# Mutating a nanobody's CDR3 against a bacterial carrier domain

The target was a carrier domain-containing protein from Bacillales: MTLDDFRSMVSEISNIPLEKIQNHSSFQEDLGMDSLSMVNLIIEISKRFGLDLGTIQSFEDIKSVENLYRTLTGGRSL

The starting binder was a 125-residue nanobody: QVQLQESGGGLVQAGGSLRLSCAASGRISSTYAMGWFRQAPGKEREFVAAITLSDGSTKYVDSVKGRFTISRDNSKNTVYLEMNSLKPEDTAVYYCGAIHELLISVPLPAFVVYWGQGTQVTVSS

Computed backbone of the complex, before any changes:
């Protein structure tokens, strides 16, 4: 799964237009997501791809689009 | 819309016990856990304990294991924290929170979707 595919999925789940979602976008600060929306996004991504949420260790890991992508998929790129 | 209300805080001597309650207004989905976080003066809010609404699985921060017990009463929509062998280090505002059960293994405050107002626990030496 590419970062572009990931951004498209974030757009689909969150209903935020894809053109507003940048790699560096902060979910809360830039995209205006509240805690419930962020939790729903993370749970849905985990369900769709069978991803291990145990890789999350801090808020920094989920703060932005690219941080979440790297945290959830980083071990699969090798 | 869910509101959480804590009660049972107070002043207690070291070695004493308190029981906190958290009542939910309305239904919380069985895919959630309810739990407790605490914030000491000048510190970040930290996880204490949680219990899943689906099967009653529990998680505790290491510093309270063996001293605190979390439980629930589904008929009253209420979660309890029984705190025994209290230490001055347990002094904090205790917040009730709801977190998705799949995130209980990483119980960050940012994942809490409903917060209570908090109840003060003060443990004197």
């Amino acid at each position: 799964m590419t970062l572009d595919d990931f951004r498209s999925m974030v757009s689909e789940i969150s209903n935020i237009p894809l053109e507003k979602i940048q790699n560096h976008s902060s979910f809360q600060e830039d995209l205006g997501m509240d805690s419930l929306s962020m939790v729903n996004l993370i749970i849905e991504i985990s369900k769709r791809f069978g991803l291990d949420l145990g890789t999350i260790q801090s808020f920094e890991d989920i703060k932005s689009v690219e941080n979440l992508y790297r945290t959830l998929t980083g071990g699969r790129s090798l | 819309q869910v509101q959480l209300q804590e009660s049972g805080g107070g002043l207690v001597q070291a070695g004493g016990s308190l029981r906190l309650s958290c009542a939910a207004s309305g239904r919380i989905s069985s895919t959630y856990a309810m739990g407790w976080f605490r914030q000491a003066p000048g510190k970040e809010r930290e996880f204490v304990a949680a219990i899943t609404l689906s099967d009653g699985s529990t998680k505790y921060v290491d510093s309270v294991k063996g001293r605190f017990t979390i439980s629930r009463d589904n008929s009253k929509n209420t979660v309890y924290l029984e705190m025994n062998s209290l230490k001055p280090e347990d002094t904090a505002v205790y917040y009730c929170g709801a977190i998705h059960e799949l995130l209980i293994s990483v119980p960050l405050p940012a994942f809490v979707v409903y917060w209570g107002q908090g109840t003060q626990v003060t443990v004197s030496s």

The site was a largely hydrophobic patch, formed by helical target residues such as Val39, Ile42, Ile43, Phe59 and Ile62 and a loop running from Leu53 to Ser58. The nanobody met it through CDR3, where all the mutations lay. Numbering is sequential along each chain and follows no antibody scheme.

Every structure and binding effect described here was computed, not measured. Each trial was built on, and compared with, the best design so far, called the parent.

## Trial 1

Changing isoleucine 99 to lysine, leucine 103 to tyrosine and phenylalanine 111 to isoleucine had a strongly detrimental effect on predicted affinity. Ile99 had made no steady contact, but Leu103 had rested on the target's Val39, Ile43 and Leu53, and Phe111 on its Val39, Ile42, Ile56 and Ile62. With both hydrophobic anchors altered, the variant could not be placed reliably, and no single mutation could be blamed.

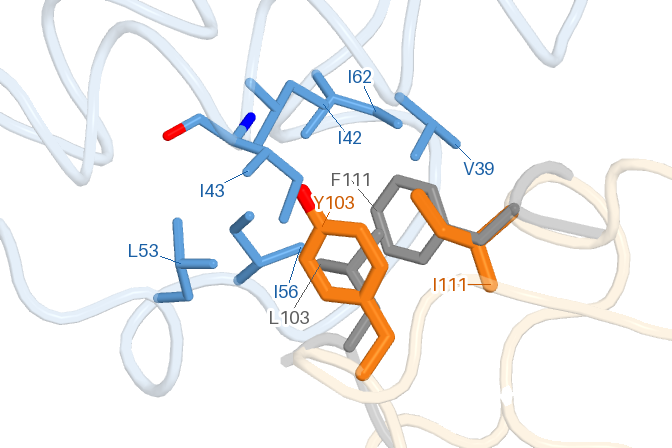
Phenylalanine 111 to isoleucine and leucine 103 to tyrosine, overlaid on the parent's pose near Val39, Ile42 and Ile43, with old side chains gray, new ones orange and target residues blue. Each close-up shows one of several predicted models, with close polar atoms joined by dashes; the text counts only contacts that most of the models share.

## Trial 2

After valine 112 to isoleucine, predicted affinity stood about level with the parent's. Both side chains only grazed the target's Ser35, so the extra carbon apparently had little to engage. Valine stayed.

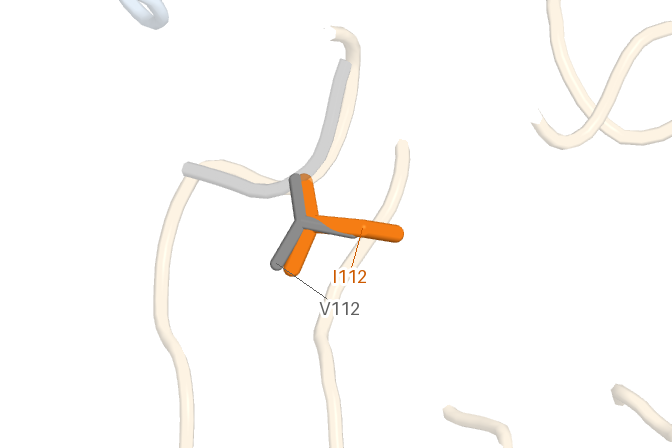
Valine 112 to isoleucine, with no target residue near enough to draw.

## Trial 3

Swapped into the parent, valine 113 to lysine severely impaired modelled binding. Valine had lain against the target's Leu36 and Val39, and lysine left the binding mode uncertain. A long, charged side chain probably suited that nonpolar surface poorly.

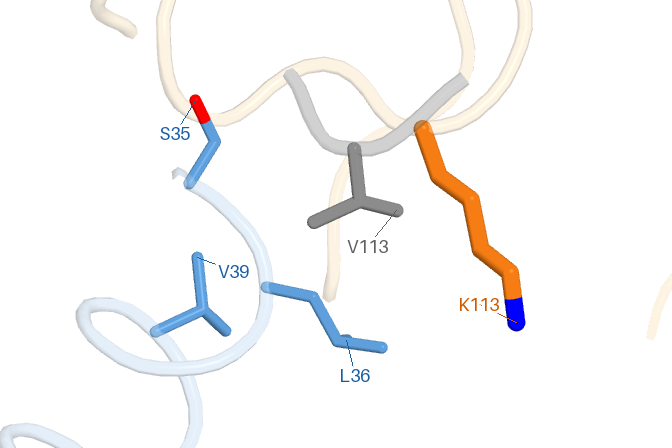
Valine 113 to lysine beside the target's Ser35, Leu36 and Val39.

## Trial 4

Valine 113 to threonine gave the predicted advantage to the parent, by a smaller margin than lysine had. Again no dependable pose emerged. Threonine keeps valine's shape but trades a methyl for a hydroxyl, suggesting that polarity itself was unwelcome beside the target's Leu36 and Val39.

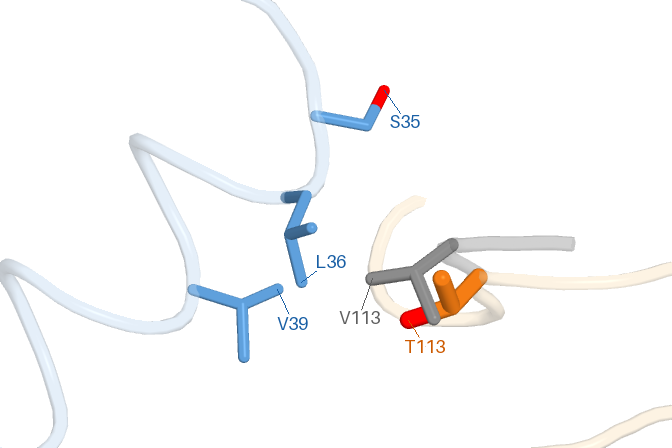
Valine 113 to threonine beside the target's Ser35, Leu36 and Val39.

## Trial 5

Together, isoleucine 99 to lysine, alanine 110 to phenylalanine and phenylalanine 111 to isoleucine had a strongly beneficial effect on predicted affinity. Ala110 had reached only the target's Phe59, whereas Phe110 spread across Gln28, Ser35, Met38, Phe59 and Ile62. Ile111 retained just Val39, and Lys99 made no steady contact.

The pose shifted: the binder's Leu102 gained Lys47, Val106 gained Leu53 and Pro107 gained Gln57, while Leu103 and Val113 lost their packing against Val39. The aromatic anchor seemed to have moved one position along the loop, though no mutation was isolated. This variant became the parent.

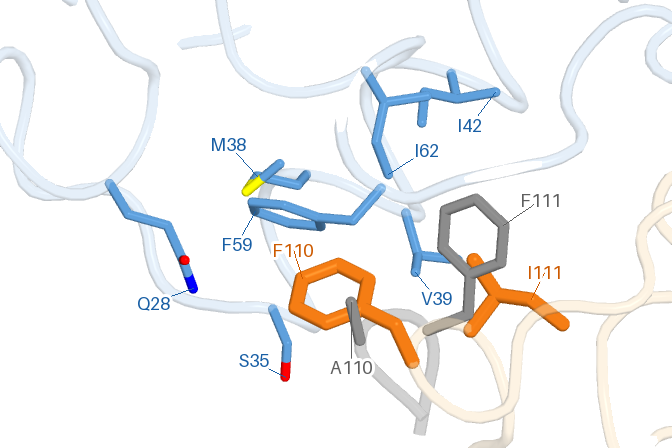
Alanine 110 to phenylalanine and phenylalanine 111 to isoleucine among the target's Met38, Val39, Phe59 and Ile62.

## Trial 6

Predicted affinity after proline 107 to alanine fell far below the parent's. Proline had leaned on the target's Gln57, and alanine held no lasting contact. Proline also restricts the backbone, so the loop may have lost some of its shape too.

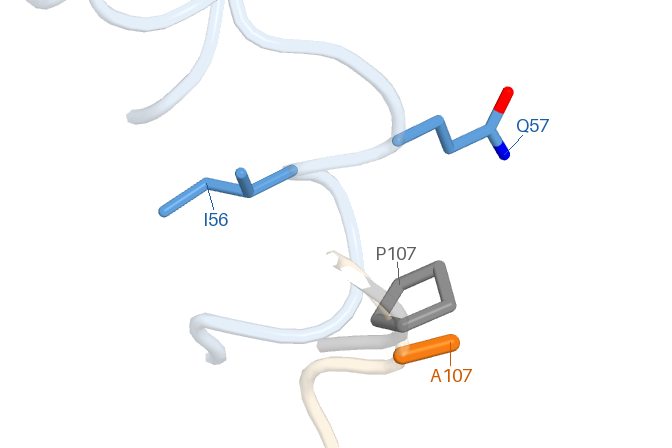
Proline 107 to alanine near the target's Ile56 and Gln57.

## Trial 7

Introducing phenylalanine 110 to proline sharply weakened modelled binding. The ring's broad contact, including the target's Met38, Phe59 and Ile62, gave way to an unresolved pose. Proline presumably could not cover that surface and may also have distorted the loop.

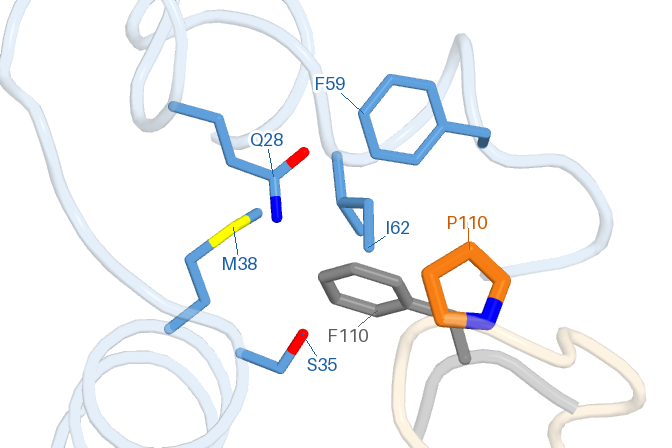
Phenylalanine 110 to proline facing the target's Met38, Phe59 and Ile62.

## Trial 8

With isoleucine 111 to proline, the parent held a large predicted advantage. Isoleucine had sat against the target's Val39, which proline merely brushed. The binder's Leu103 and Phe110 picked up Val39, and Phe110 reached Ile42, but contacts with the target's Gln28, Lys47 and Gln57 disappeared. A local backbone constraint seemed to have unsettled the wider loop.

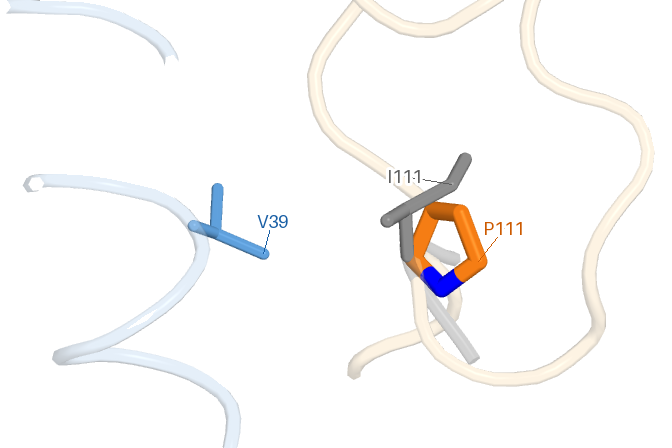
Isoleucine 111 to proline beside the target's Val39.

## Trial 9

The computed effect of phenylalanine 110 to serine was strongly detrimental, and no trustworthy pose remained. Serine lacks proline's backbone constraint, so the likeliest common cause was removal of the large hydrophobic ring from the target's Met38, Phe59 and Ile62.

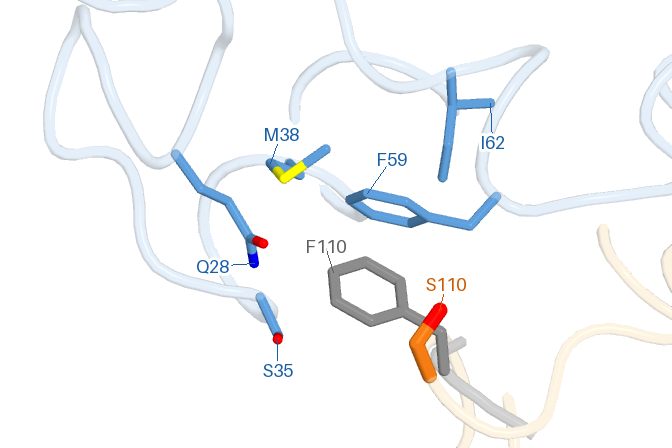
Phenylalanine 110 to serine facing the target's Met38, Phe59 and Ile62.

## Trial 10

After serine 105 to glycine, valine 106 to threonine and proline 107 to phenylalanine, expected affinity stood far below the parent's. Ser105 had skimmed the target's Gly54 and Gln57, Val106 had met Leu53 and Ile56, and Pro107 had met Gln57. The variant had no well-defined placement. Added flexibility, polarity at a hydrophobic contact or extra bulk could each have contributed.

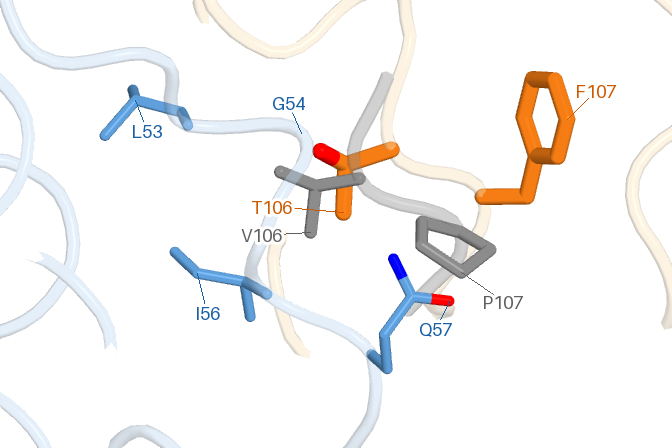
Valine 106 to threonine and proline 107 to phenylalanine along the target's Leu53, Gly54, Ile56 and Gln57.

## Trial 11

Combined in the parent, leucine 102 to methionine, serine 105 to tyrosine and phenylalanine 110 to lysine greatly impaired predicted binding and left the pose in doubt. Leu102 had contacted the target's Ile43 and Lys47, while Ser105 had been peripheral. Putting a charge in place of Phe110 was a plausible cause, but the other mutations could not be judged separately.

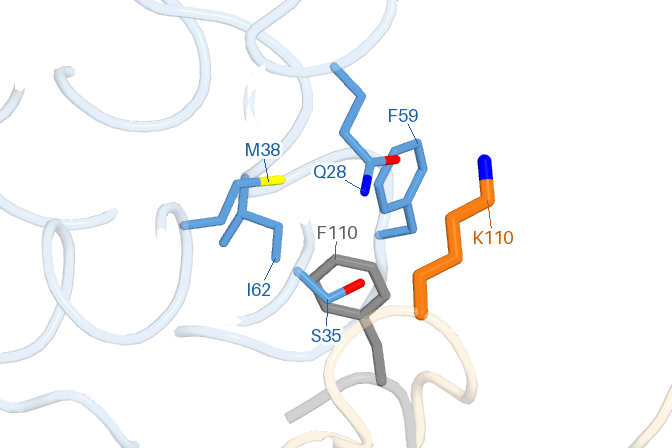
Phenylalanine 110 to lysine facing the target's Met38, Phe59 and Ile62.

## Trial 12

Valine 106 to leucine, phenylalanine 110 to valine and isoleucine 111 to phenylalanine left the parent far ahead in modelled binding. The old side chains had covered the target's Leu53 and Ile56, the Phe59 patch and Val39, respectively; the new ones yielded no convincing pose. All remained hydrophobic, which suggested that size and placement mattered as well.

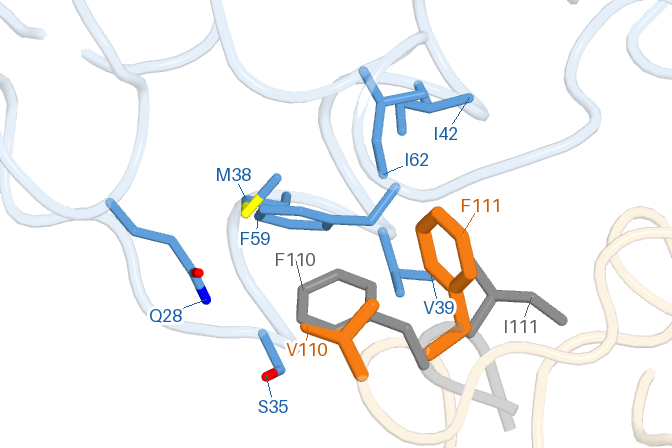
Phenylalanine 110 to valine and isoleucine 111 to phenylalanine near the target's Met38, Val39, Ile42 and Phe59.

## Trial 13

Isoleucine 111 to glycine had a strongly detrimental predicted effect. Contact with the target's Val39 became marginal at this position. The binder's Phe110 exchanged Gln28 and Ser35 for Val39 and Ile42, and Leu103 lost Leu53. As with proline, residue 111 appeared to influence how its neighbours sat.

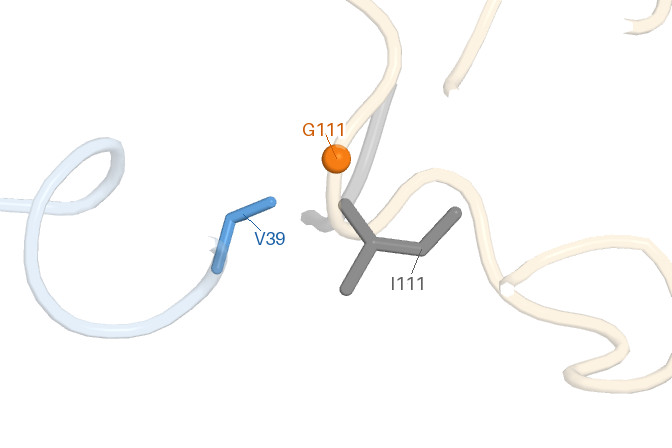
Isoleucine 111 to glycine beside the target's Val39.

## Trial 14

Computed affinity after isoleucine 111 to glutamine was far below the parent's, with no reliable binding mode. A flexible, polar amide was probably a poor substitute for branched hydrocarbon against the target's Val39.

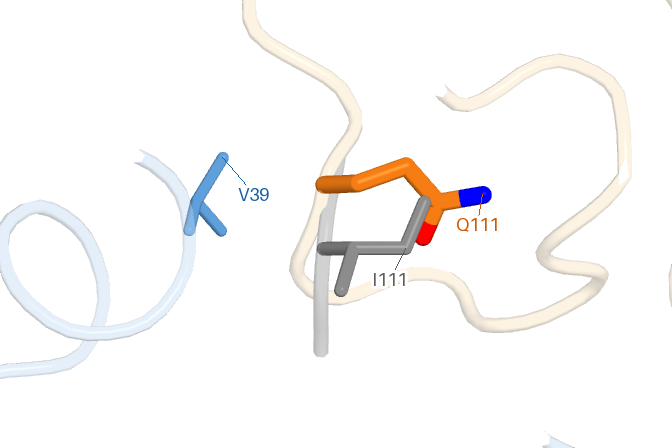
Isoleucine 111 to glutamine beside the target's Val39.

## Trial 15

Swapped into the parent, isoleucine 111 to valine boosted predicted binding. Valine kept the contact with the target's Val39, and Phe110 now reached that residue too, without giving up its other partners. Unlike proline, glycine or glutamine, valine preserves the beta-branched, nonpolar shape, and its smaller size may have made room for the neighbouring ring. This became the parent.

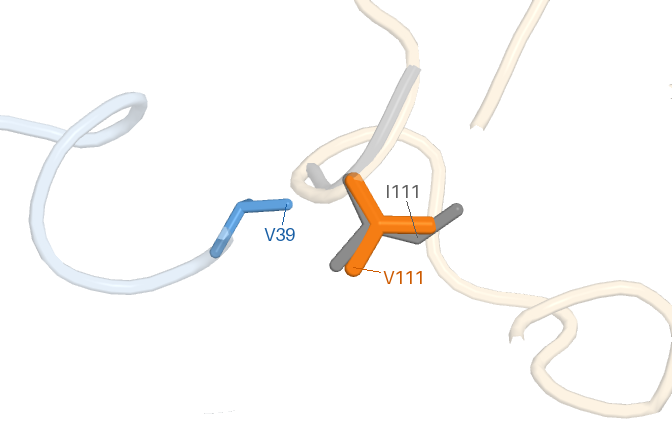
Isoleucine 111 to valine beside the target's Val39.

## Trial 16

Leucine 103 to tyrosine gave the predicted advantage to the variant. Leucine had contacted the target's Ile43 and Leu53. Tyrosine kept both, added Val39 and Ile42, and formed a hydrogen bond to the backbone of Val39, although the binder's Val111 lost its packing there. The ring probably filled the patch better while finding a partner for its hydroxyl.

The same mutation had been part of the unfavourable combination in trial 1, which lacked Phe110, so its value may have depended on the surrounding loop. It was carried forward.

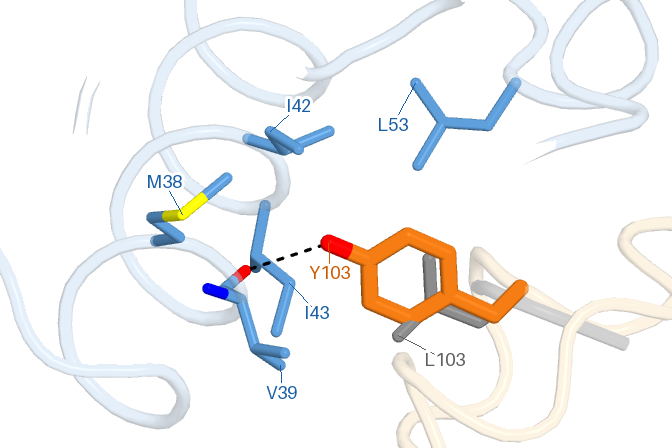
Leucine 103 to tyrosine among the target's Met38, Val39, Ile42, Ile43 and Leu53.

## Trial 17

The joint effect of glutamate 101 to aspartate, serine 105 to asparagine and valine 113 to glutamate on predicted affinity was strongly detrimental, and the pose became uncertain. Glu101 had made no steady contact, while Ser105 and Val113 had touched the target only lightly, so lost contacts explained little. A charge near the target's Leu36 and Val39 would fit the earlier results at 113, but was not tested alone here.

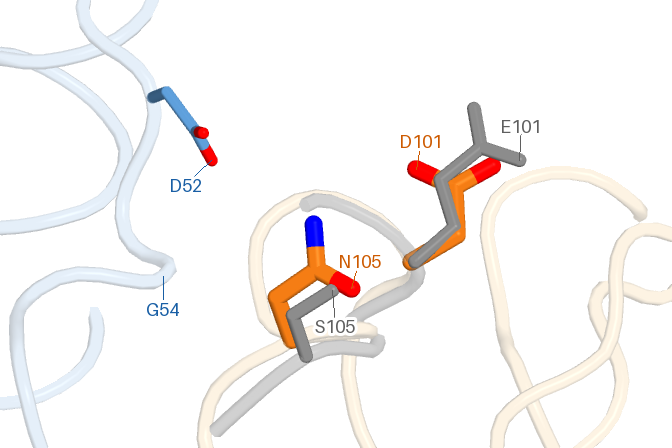
Serine 105 to asparagine and glutamate 101 to aspartate, overlaid on the parent's pose near the target's Asp52 and Gly54.

## What the target wants

The best design came from trial 16 and carried Lys99, Tyr103, Phe110 and Val111. Its interface was modelled with confidence, and its predicted binding was far better than that of the start.

Final sequence: QVQLQESGGGLVQAGGSLRLSCAASGRISSTYAMGWFRQAPGKEREFVAAITLSDGSTKYVDSVKGRFTISRDNSKNTVYLEMNSLKPEDTAVYYCGAKHELYISVPLPFVVVYWGQGTQVTVSS

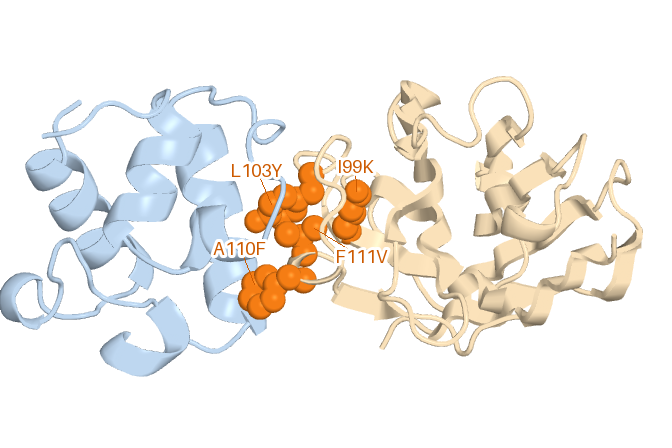
The final complex, with the target pale blue, the binder pale orange and side chains that differ from the start as orange spheres.

The predictions favored two aromatic anchors on the binder: phenylalanine at 110, spanning the target's Met38, Val39, Phe59 and Ile62, and tyrosine at 103, covering Val39, Ile42, Ile43 and Leu53 with a backbone hydrogen bond. Around them, the binder's His100 met Ile43, Leu102 met Lys47, Val106 met Leu53 and Ile56, Pro107 met Gln57, and Leu108 met Ser58 and Phe59. Of these supporting residues, only Pro107 was tested alone, and it was preferred to alanine.

With Phe110 in place, the models favored a small, beta-branched hydrophobic residue at 111, perhaps to position the loop. They disfavored replacing Phe110, putting proline, glycine or glutamine at 111, and putting polar or charged side chains at 113. Lys99 came along without any demonstrated contribution of its own.